Interviewer: What does the target offer a binder, and which part of its surface is covered here?

Designer: The target is an Lrp/AsnC ligand binding domain-containing protein from Paracoccus, a family best known for bacterial transcription regulators that sense small molecules such as amino acids. The binder, a nanobody, covers one face of a helix, plus a little of the loop before it and of the loop and strand after it. That helix face mixes two tyrosines and two alanines with two aspartates, so it is partly greasy and partly negatively charged.

Interviewer: Here are the two chains, each numbered straight along the sequence shown rather than by an antibody scheme.

Target: MRPVFVQFHCAPGQTYAVADAIYDREVVSELYSTSGEFDLIAKVYIPEDEDIGRYLNENLFDIEGIVRTLTTMTFKAF

Starting nanobody: DVQLQESGGGLVQAGGSLRLSCAASGSTAGIFSRGWWRQAPGKEREFVARIYLDGNTQLADSVKGRFTISIDSAENTLALQMNRLKPEDTAVYYCFAREIDKYWGQGTQVTVSS

Backbone model:
Amino acid sequence: MRPVFVQFHCAPGQTYAVADAIYDREVVSELYSTSGEFDLIAKVYIPEDEDIGRYLNENLFDIEGIVRTLTTMTFKAF
Amino acid sequence: DVQLQESGGGLVQAGGSLRLSCAASGSTAGIFSRGWWRQAPGKEREFVARIYLDGNTQLADSVKGRFTISIDSAENTLALQMNRLKPEDTAVYYCFAREIDKYWGQGTQVTVSS
């Protein structure tokens, strides 16, 4: 499994509702609220045989209240 | 763990009011969502109301204008004010809290007689 990190910018007043929905999808291992330009960051383990873009679209990106996302792929854990 | 204990249920005539309370104890610091679900006999559990840590609330369409959800952070208690009750509001009402895991109370019976 490969971890990716996804940051979410949420519509005003929707951050907790988006976090609630993200948890209900049962695909994230860690979820935090953040300062700065994004409101949430998630650590997502993607099965080795899954297309990353399709997996995220099908499981996370259809949640109401998400304005935009930034996905950071990882190559090596230290 | 989080423990939830409901109170305030009972029998009331249609048009009446009840106030449910839910006390939370244990490791509550991570909870960001609290609410109420209800289950009538022979039906699936359905959403009633929730409140988030920032104070934003959501209510089911069937209870909007009649129910109000609130939280007393000093007492760590969740409340549901139920006004203009109808027989179809009869159900077991469950307190709900969420962090990464979901926590449920044991339920309190609300019966609305016509």

Interviewer: How does the starting design sit on that surface, and how firm is the evidence?

Designer: Every structure and every verdict on binding here is computed; none comes from an experiment. In the model, the target's helix supplies Y16, A17, A19, D20, Y23 and D24. In the binder's CDR1, F32 lies against Y16, A19, D20 and Y23. In CDR2, R50 forms a salt bridge with D20, Y52 covers Y16 and A17 and hydrogen-bonds to D20, L53 and D54 rest on Y16, and N56 hydrogen-bonds to the backbone of G13. In CDR3, R98 forms salt bridges with D20 and D24, I100 sits on Y23, and K102 pairs with D24. This design is the first baseline.

Interviewer: The first round joins two CDR3 substitutions, E99F + I100Q. Does E99F + I100Q make this binder stickier to the target?

Designer: Before the change, E99 only grazes the target's Y23, while I100 rests squarely on it. The prediction is no, about equally sticky, so the baseline stays as it is. F99 still just grazes Y23 and Q100 still covers it. With the contacts so little altered, a flat result is unsurprising.

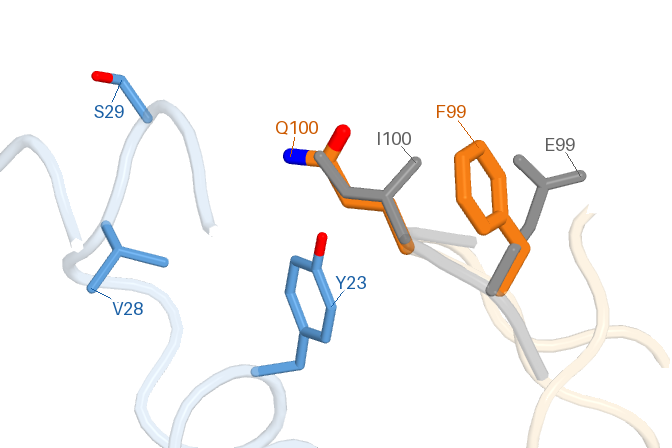
E99F + I100Q near the target's Y23, V28 and S29, with the old side chains in gray, the new ones in orange and the target's residues in blue. Dashes in these pictures mark polar contacts in a single prediction; the text goes by what most predictions agree on, which may be fewer bonds.

Interviewer: The next round returns to position 100 and adds its neighbor: I100R + K102Y. Is the I100R + K102Y variant a stronger binder?

Designer: In the baseline, I100 covers the target's Y23 and K102 holds a salt bridge with D24. Yes, it is predicted to be stronger, and by a large margin, so the baseline now carries R100 and Y102. R100 keeps the contact with Y23 and its side chain adds hydrogen bonds to the target's backbone at V28 and S29. Y102 gives up the salt bridge and merely brushes D20 and D24. A likely reason is that arginine is long and polar enough to reach backbone that isoleucine cannot bond with, though the two substitutions arrive together and the credit can't be divided.

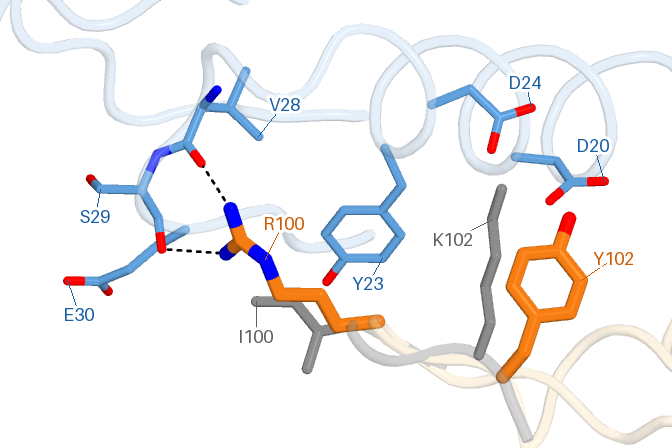
I100R + K102Y beside the target's D20, Y23, D24, V28, S29 and E30.

Interviewer: Now a single substitution in CDR1, F32I. Rate F32I as positive, negative, or null for affinity.

Designer: F32 is the broad aromatic contact of CDR1, touching Y16, A19, D20 and Y23 on the target. Negative, most likely: the predicted binding is plainly worse, and the baseline keeps F32. I32 still reaches the same four residues, but the binder's Y52 loses its hydrogen bond to D20. Isoleucine lacks the flat aromatic ring that phenylalanine sets among the target's tyrosines, which may be part of the cost.

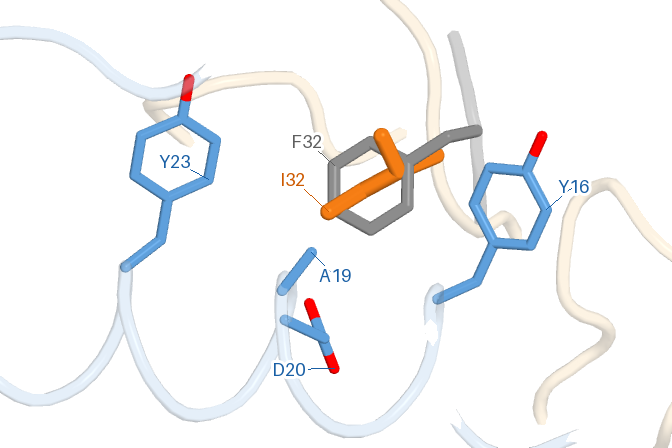
F32I among the target's Y16, A19, D20 and Y23.

Interviewer: Next comes CDR2, with Y52W. I'd like to know whether Y52W tends to improve or spoil binding to the target.

Designer: Y52 lies over the target's Y16, A17 and D20 and hydrogen-bonds to D20. The prediction is that the substitution does neither, so Y52 stays in the baseline. W52 still covers Y16 and A17 and still bonds to D20. The binder's S33 and Y102 also pick up hydrogen bonds, to D20 and D24, without a predicted net gain. Tryptophan is likewise a large aromatic that can hydrogen-bond, which probably explains why it can stand in.

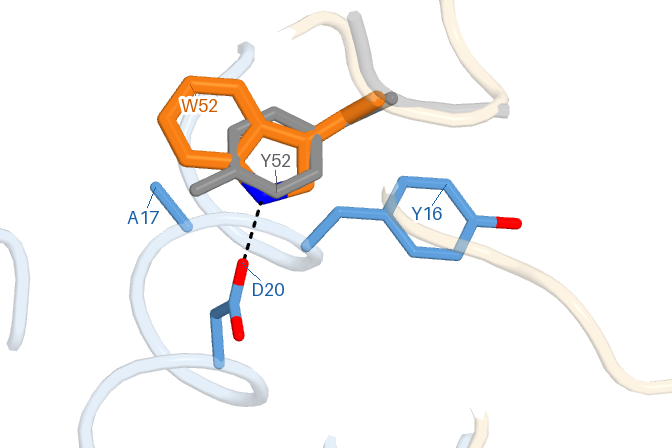
Y52W over the target's Y16, A17 and D20.

Interviewer: Staying in CDR2, this round pairs D54I + Q58W. Compared with the running best, has the D54I + Q58W version improved binding to the target?

Designer: D54 rests on the target's Y16, and Q58 just reaches A17. No, binding is predicted to decline, and steeply, so neither substitution is kept. The model can't place the changed interface with any confidence, so there are no new contacts to describe. Both changes swap a polar side chain for a bulky greasy one, which may suit this edge of the site badly, but the pair doesn't show which one does the harm.

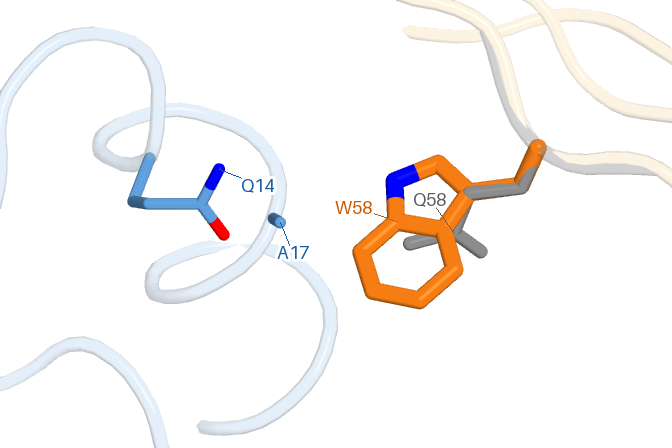
Q58W near the target's Q14 and A17, with the variant laid onto the earlier design's pose.

Interviewer: Back to CDR1 for S33D. Say whether S33D hurts or helps the binder's binding to the target.

Designer: S33 is a small residue that only grazes the target's D20. The prediction is that S33D hurts, and severely, so S33 stays. No reliable pose comes out for D33. Here the substitution stands alone, and the simplest inference is charge: it brings a second negative group up to an aspartate.

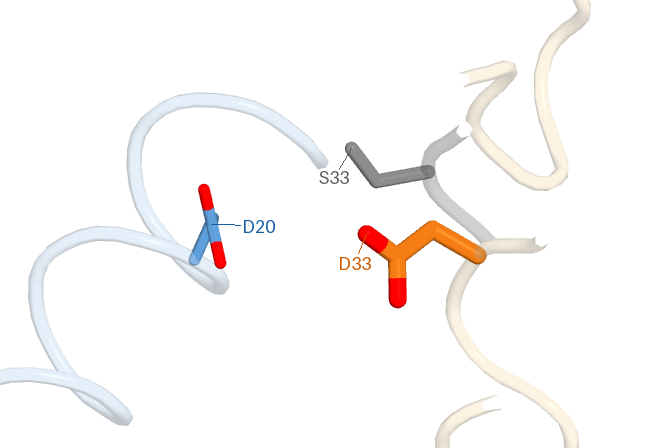
S33D facing the target's D20.

Interviewer: Position 52 comes up again, this time as Y52V. Does Y52V make this binder stickier to the target?

Designer: As before, Y52 covers Y16, A17 and D20 and hydrogen-bonds to D20. No, the prediction is much less sticky, and the baseline holds on to Y52. The model loses its confident placement of the binder. Valine is small, has no ring and can't make the side-chain hydrogen bond, whereas the tryptophan tried here earlier keeps all of those features.

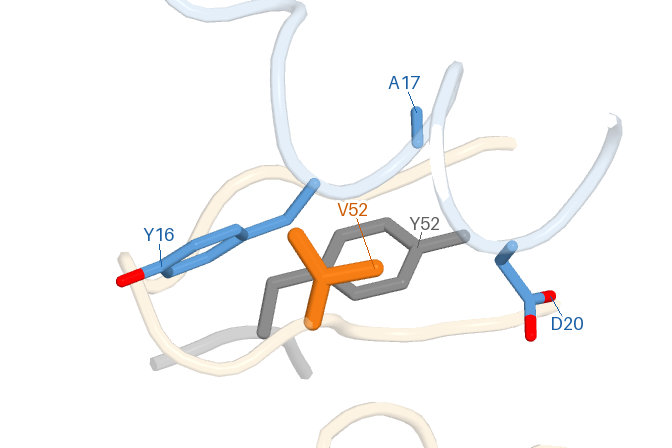
Y52V at the target's Y16, A17 and D20.

Interviewer: This round changes two loops at once, F32L + R100V. Is the F32L + R100V variant a stronger binder?

Designer: F32 spans Y16, A19, D20 and Y23, while R100 covers Y23 and bonds to the backbone of V28 and S29. No, it's predicted to be a far weaker binder, and the baseline is unchanged. No trustworthy pose remains. One substitution removes an aromatic ring and the other a long, polar, charged side chain, so both plausibly cost something, in shares that can't be told apart.

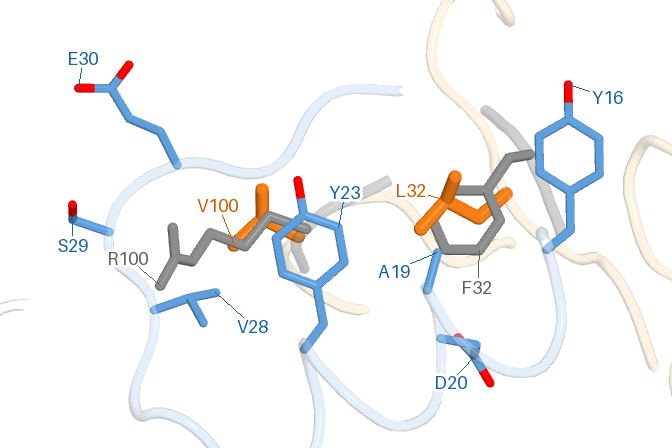
F32L + R100V around the target's Y16, A19, D20, Y23, V28, S29 and E30.

Interviewer: Next, one substitution in CDR2 and one in CDR3: N56V + E99A. Rate N56V + E99A as positive, negative, or null for affinity.

Designer: N56 hydrogen-bonds to the backbone of the target's G13, and E99 only skims Y23. Positive, most likely: the predicted gain is clear, and the baseline now includes V56 and A99. Yet V56 merely grazes G13, without the hydrogen bond, and A99 touches Y23 no more than E99 does. The contacts don't explain the improvement. Removing a negative charge near the target's aspartates may help, but E99F also removes it, in a round that comes out level, so that stays a guess.

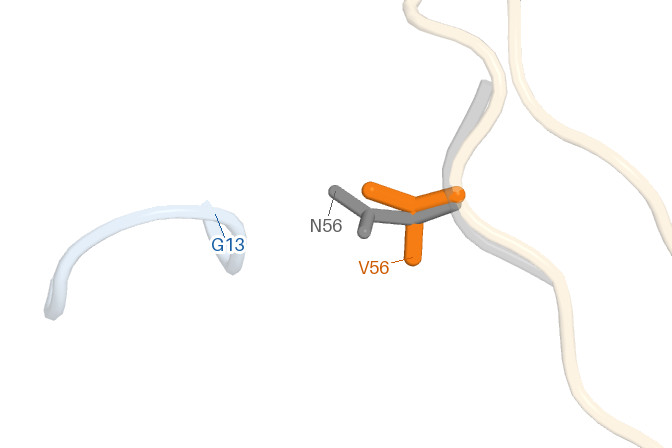
N56V next to the target's G13.

Interviewer: Now F32L again, with a different partner: F32L + L53V. Does this pair tend to improve or spoil binding to the target?

Designer: F32 holds its four contacts, Y16, A19, D20 and Y23, and L53 rests on Y16. The pair is predicted to spoil binding, plainly though not drastically, so F32 and L53 remain. L32 keeps Y16, A19 and D20 but loses Y23, while V53 still rests on Y16. The lost contact with Y23 fits leucine's lack of an aromatic ring, though the shorter side chain at 53 may contribute too.

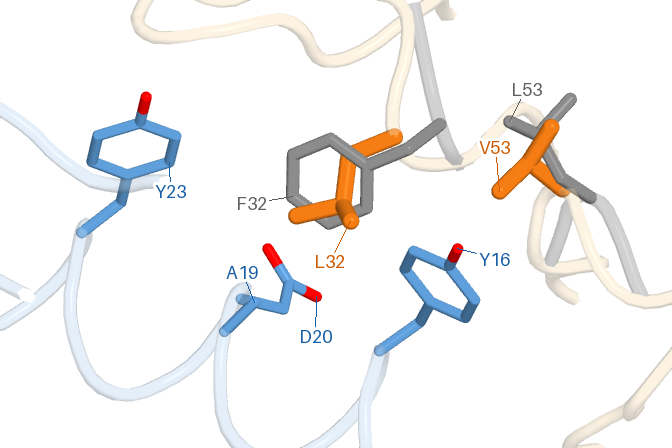
F32L + L53V against the target's Y16, A19, D20 and Y23.

Interviewer: Position 33 returns, as S33G. Compared with the running best, has the S33G version improved binding to the target?

Designer: S33 does little more than graze D20. Yes, binding is predicted to improve, by a clear step, and the baseline takes on G33. The new glycine makes no steady contact with the target, so the contacts don't account for the gain. At most, they suggest that the serine's light touch isn't worth much.

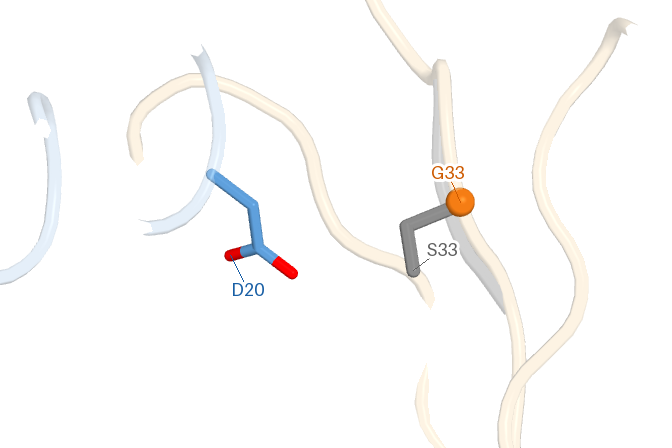
S33G by the target's D20.

Interviewer: This round combines R50A + R100L. Say whether R50A + R100L hurts or helps the binder's binding to the target.

Designer: R50 forms a salt bridge with D20, and R100 covers Y23 and bonds to the backbone of V28 and S29. The prediction is that the pair hurts, badly, so both arginines stay. The model finds no dependable pose. Two positive charges leave a binding site that contains aspartates, which is a reasonable explanation, but the loss belongs to the pair.

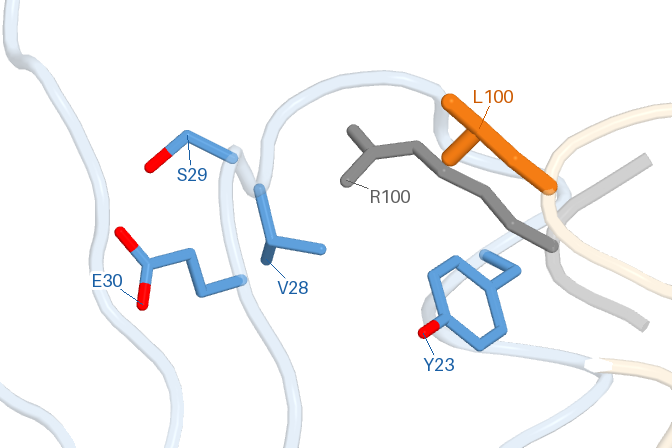
R100L near the target's Y23, V28, S29 and E30.

Interviewer: Next is L53F + R98V. Does L53F + R98V make this binder stickier to the target?

Designer: L53 rests on Y16. R98 does more: it forms salt bridges with D20 and D24 and hydrogen-bonds to the backbone of D20. No, the prediction is far less sticky, and the baseline stands. No confident arrangement survives. Valine can't replace a charged partner for two aspartates, so R98V is the likelier culprit, but L53F isn't cleared.

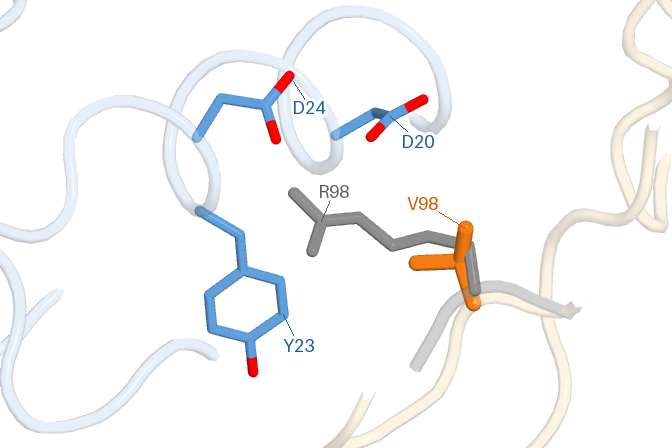
R98V facing the target's D20, Y23 and D24, with the variant laid onto the earlier design's pose.

Interviewer: Two CDR2 positions change together here, R50N + V56E. Is the R50N + V56E variant a stronger binder?

Designer: R50 pairs with D20, and V56 sits against G13 in the current baseline. No, it's predicted to be a much weaker binder, so neither substitution is carried forward. Once more the pose can't be trusted. Asparagine is polar but uncharged, and glutamate adds a negative charge, so the binder becomes less suited to an acidic surface on both counts.

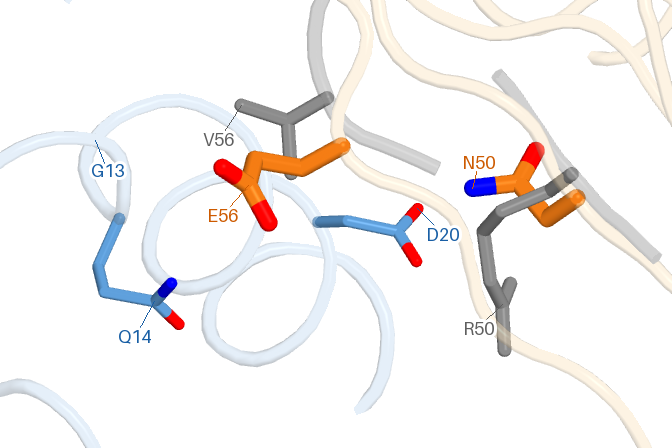
R50N + V56E close to the target's G13, Q14 and D20.

Interviewer: In CDR3, the round is R98I + A99M. Rate R98I + A99M as positive, negative, or null for affinity.

Designer: R98 holds D20 and D24 through its charge, and A99 just skims Y23. Negative, most likely, and by a wide margin; the baseline keeps R98 and A99. There is no confident pose to read. Isoleucine, like valine before it, can't form a salt bridge, though methionine at 99 may add to the damage.

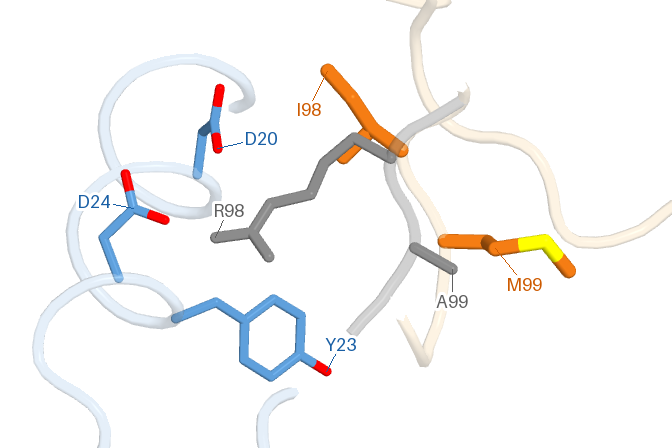
R98I + A99M by the target's D20, Y23 and D24, with the variant laid onto the earlier design's pose.

Interviewer: And F32Y + R50Y: does it tend to improve or spoil binding to the target?

Designer: F32 covers Y16, A19, D20 and Y23, and R50 makes its salt bridge with D20. The prediction is that the pair spoils binding heavily, so the baseline doesn't move. The model offers no reliable placement. Losing the positive charge at 50 is a plausible cause, while F32Y keeps the ring and can't be judged separately.

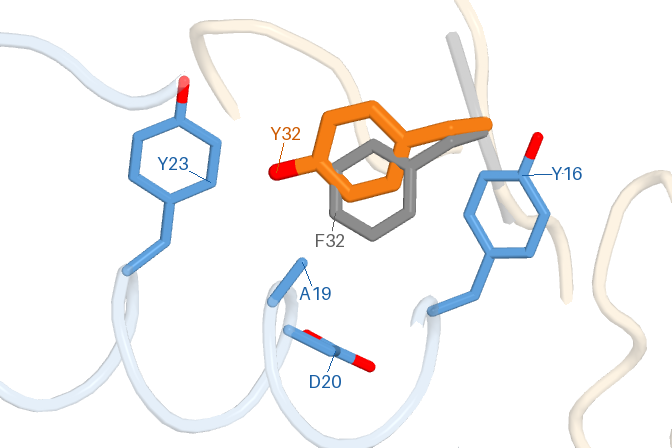
F32Y among the target's Y16, A19, D20 and Y23, with the variant laid onto the earlier design's pose.

Interviewer: That closes the rounds. Which design stands at the end?

Designer: The best is the baseline that carries S33G, N56V, E99A, I100R and K102Y. It is predicted to bind far better than the starting design, with moderate confidence in the modelled interface. Y102 now hydrogen-bonds to D24, and V56 sits against G13.

Final nanobody: DVQLQESGGGLVQAGGSLRLSCAASGSTAGIFGRGWWRQAPGKEREFVARIYLDGVTQLADSVKGRFTISIDSAENTLALQMNRLKPEDTAVYYCFARARDYYWGQGTQVTVSS

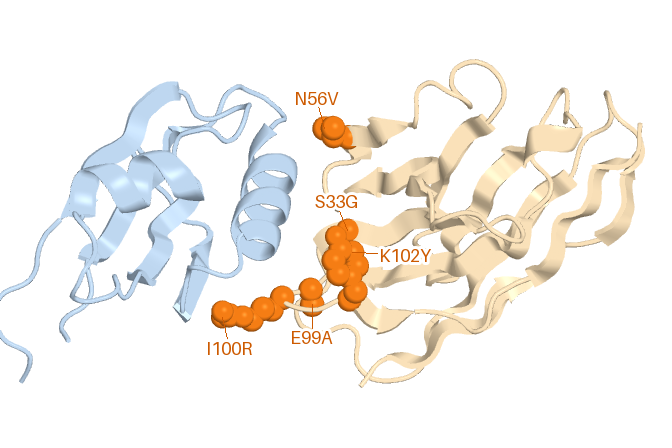
The whole final complex, with the target in pale blue, the binder in pale orange and the side chains that differ from the start as orange spheres.

Interviewer: What, then, does this target want from a binder?

Designer: The predictions favor positive charge facing the target's D20 and D24. R98 and R50 fill that role, and every round that replaces either one collapses, though always alongside another substitution. They favor a large aromatic at 52 that can hydrogen-bond to D20: tyrosine and tryptophan look equal, and valine fails on its own. At 32 they favor phenylalanine, since isoleucine alone is worse, both leucine pairs lose, and tyrosine is tested only beside the loss of R50.

At 100, arginine looks best, covering Y23 and bonding to the backbone of V28 and S29, but its gain arrives with K102Y and its losses come in pairs. Position 33 should stay tiny: glycine beats serine, and aspartate is ruinous. Valine at 56 and alanine at 99 come as a favorable pair whose benefit the contacts don't explain.

What to avoid is new negative charge near D20, most clearly at 33, and greasy replacements for the arginines. Bulky greasy residues at 54 and 58 also look risky, though they are tried only together. Whether any of these designs truly binds remains unknown.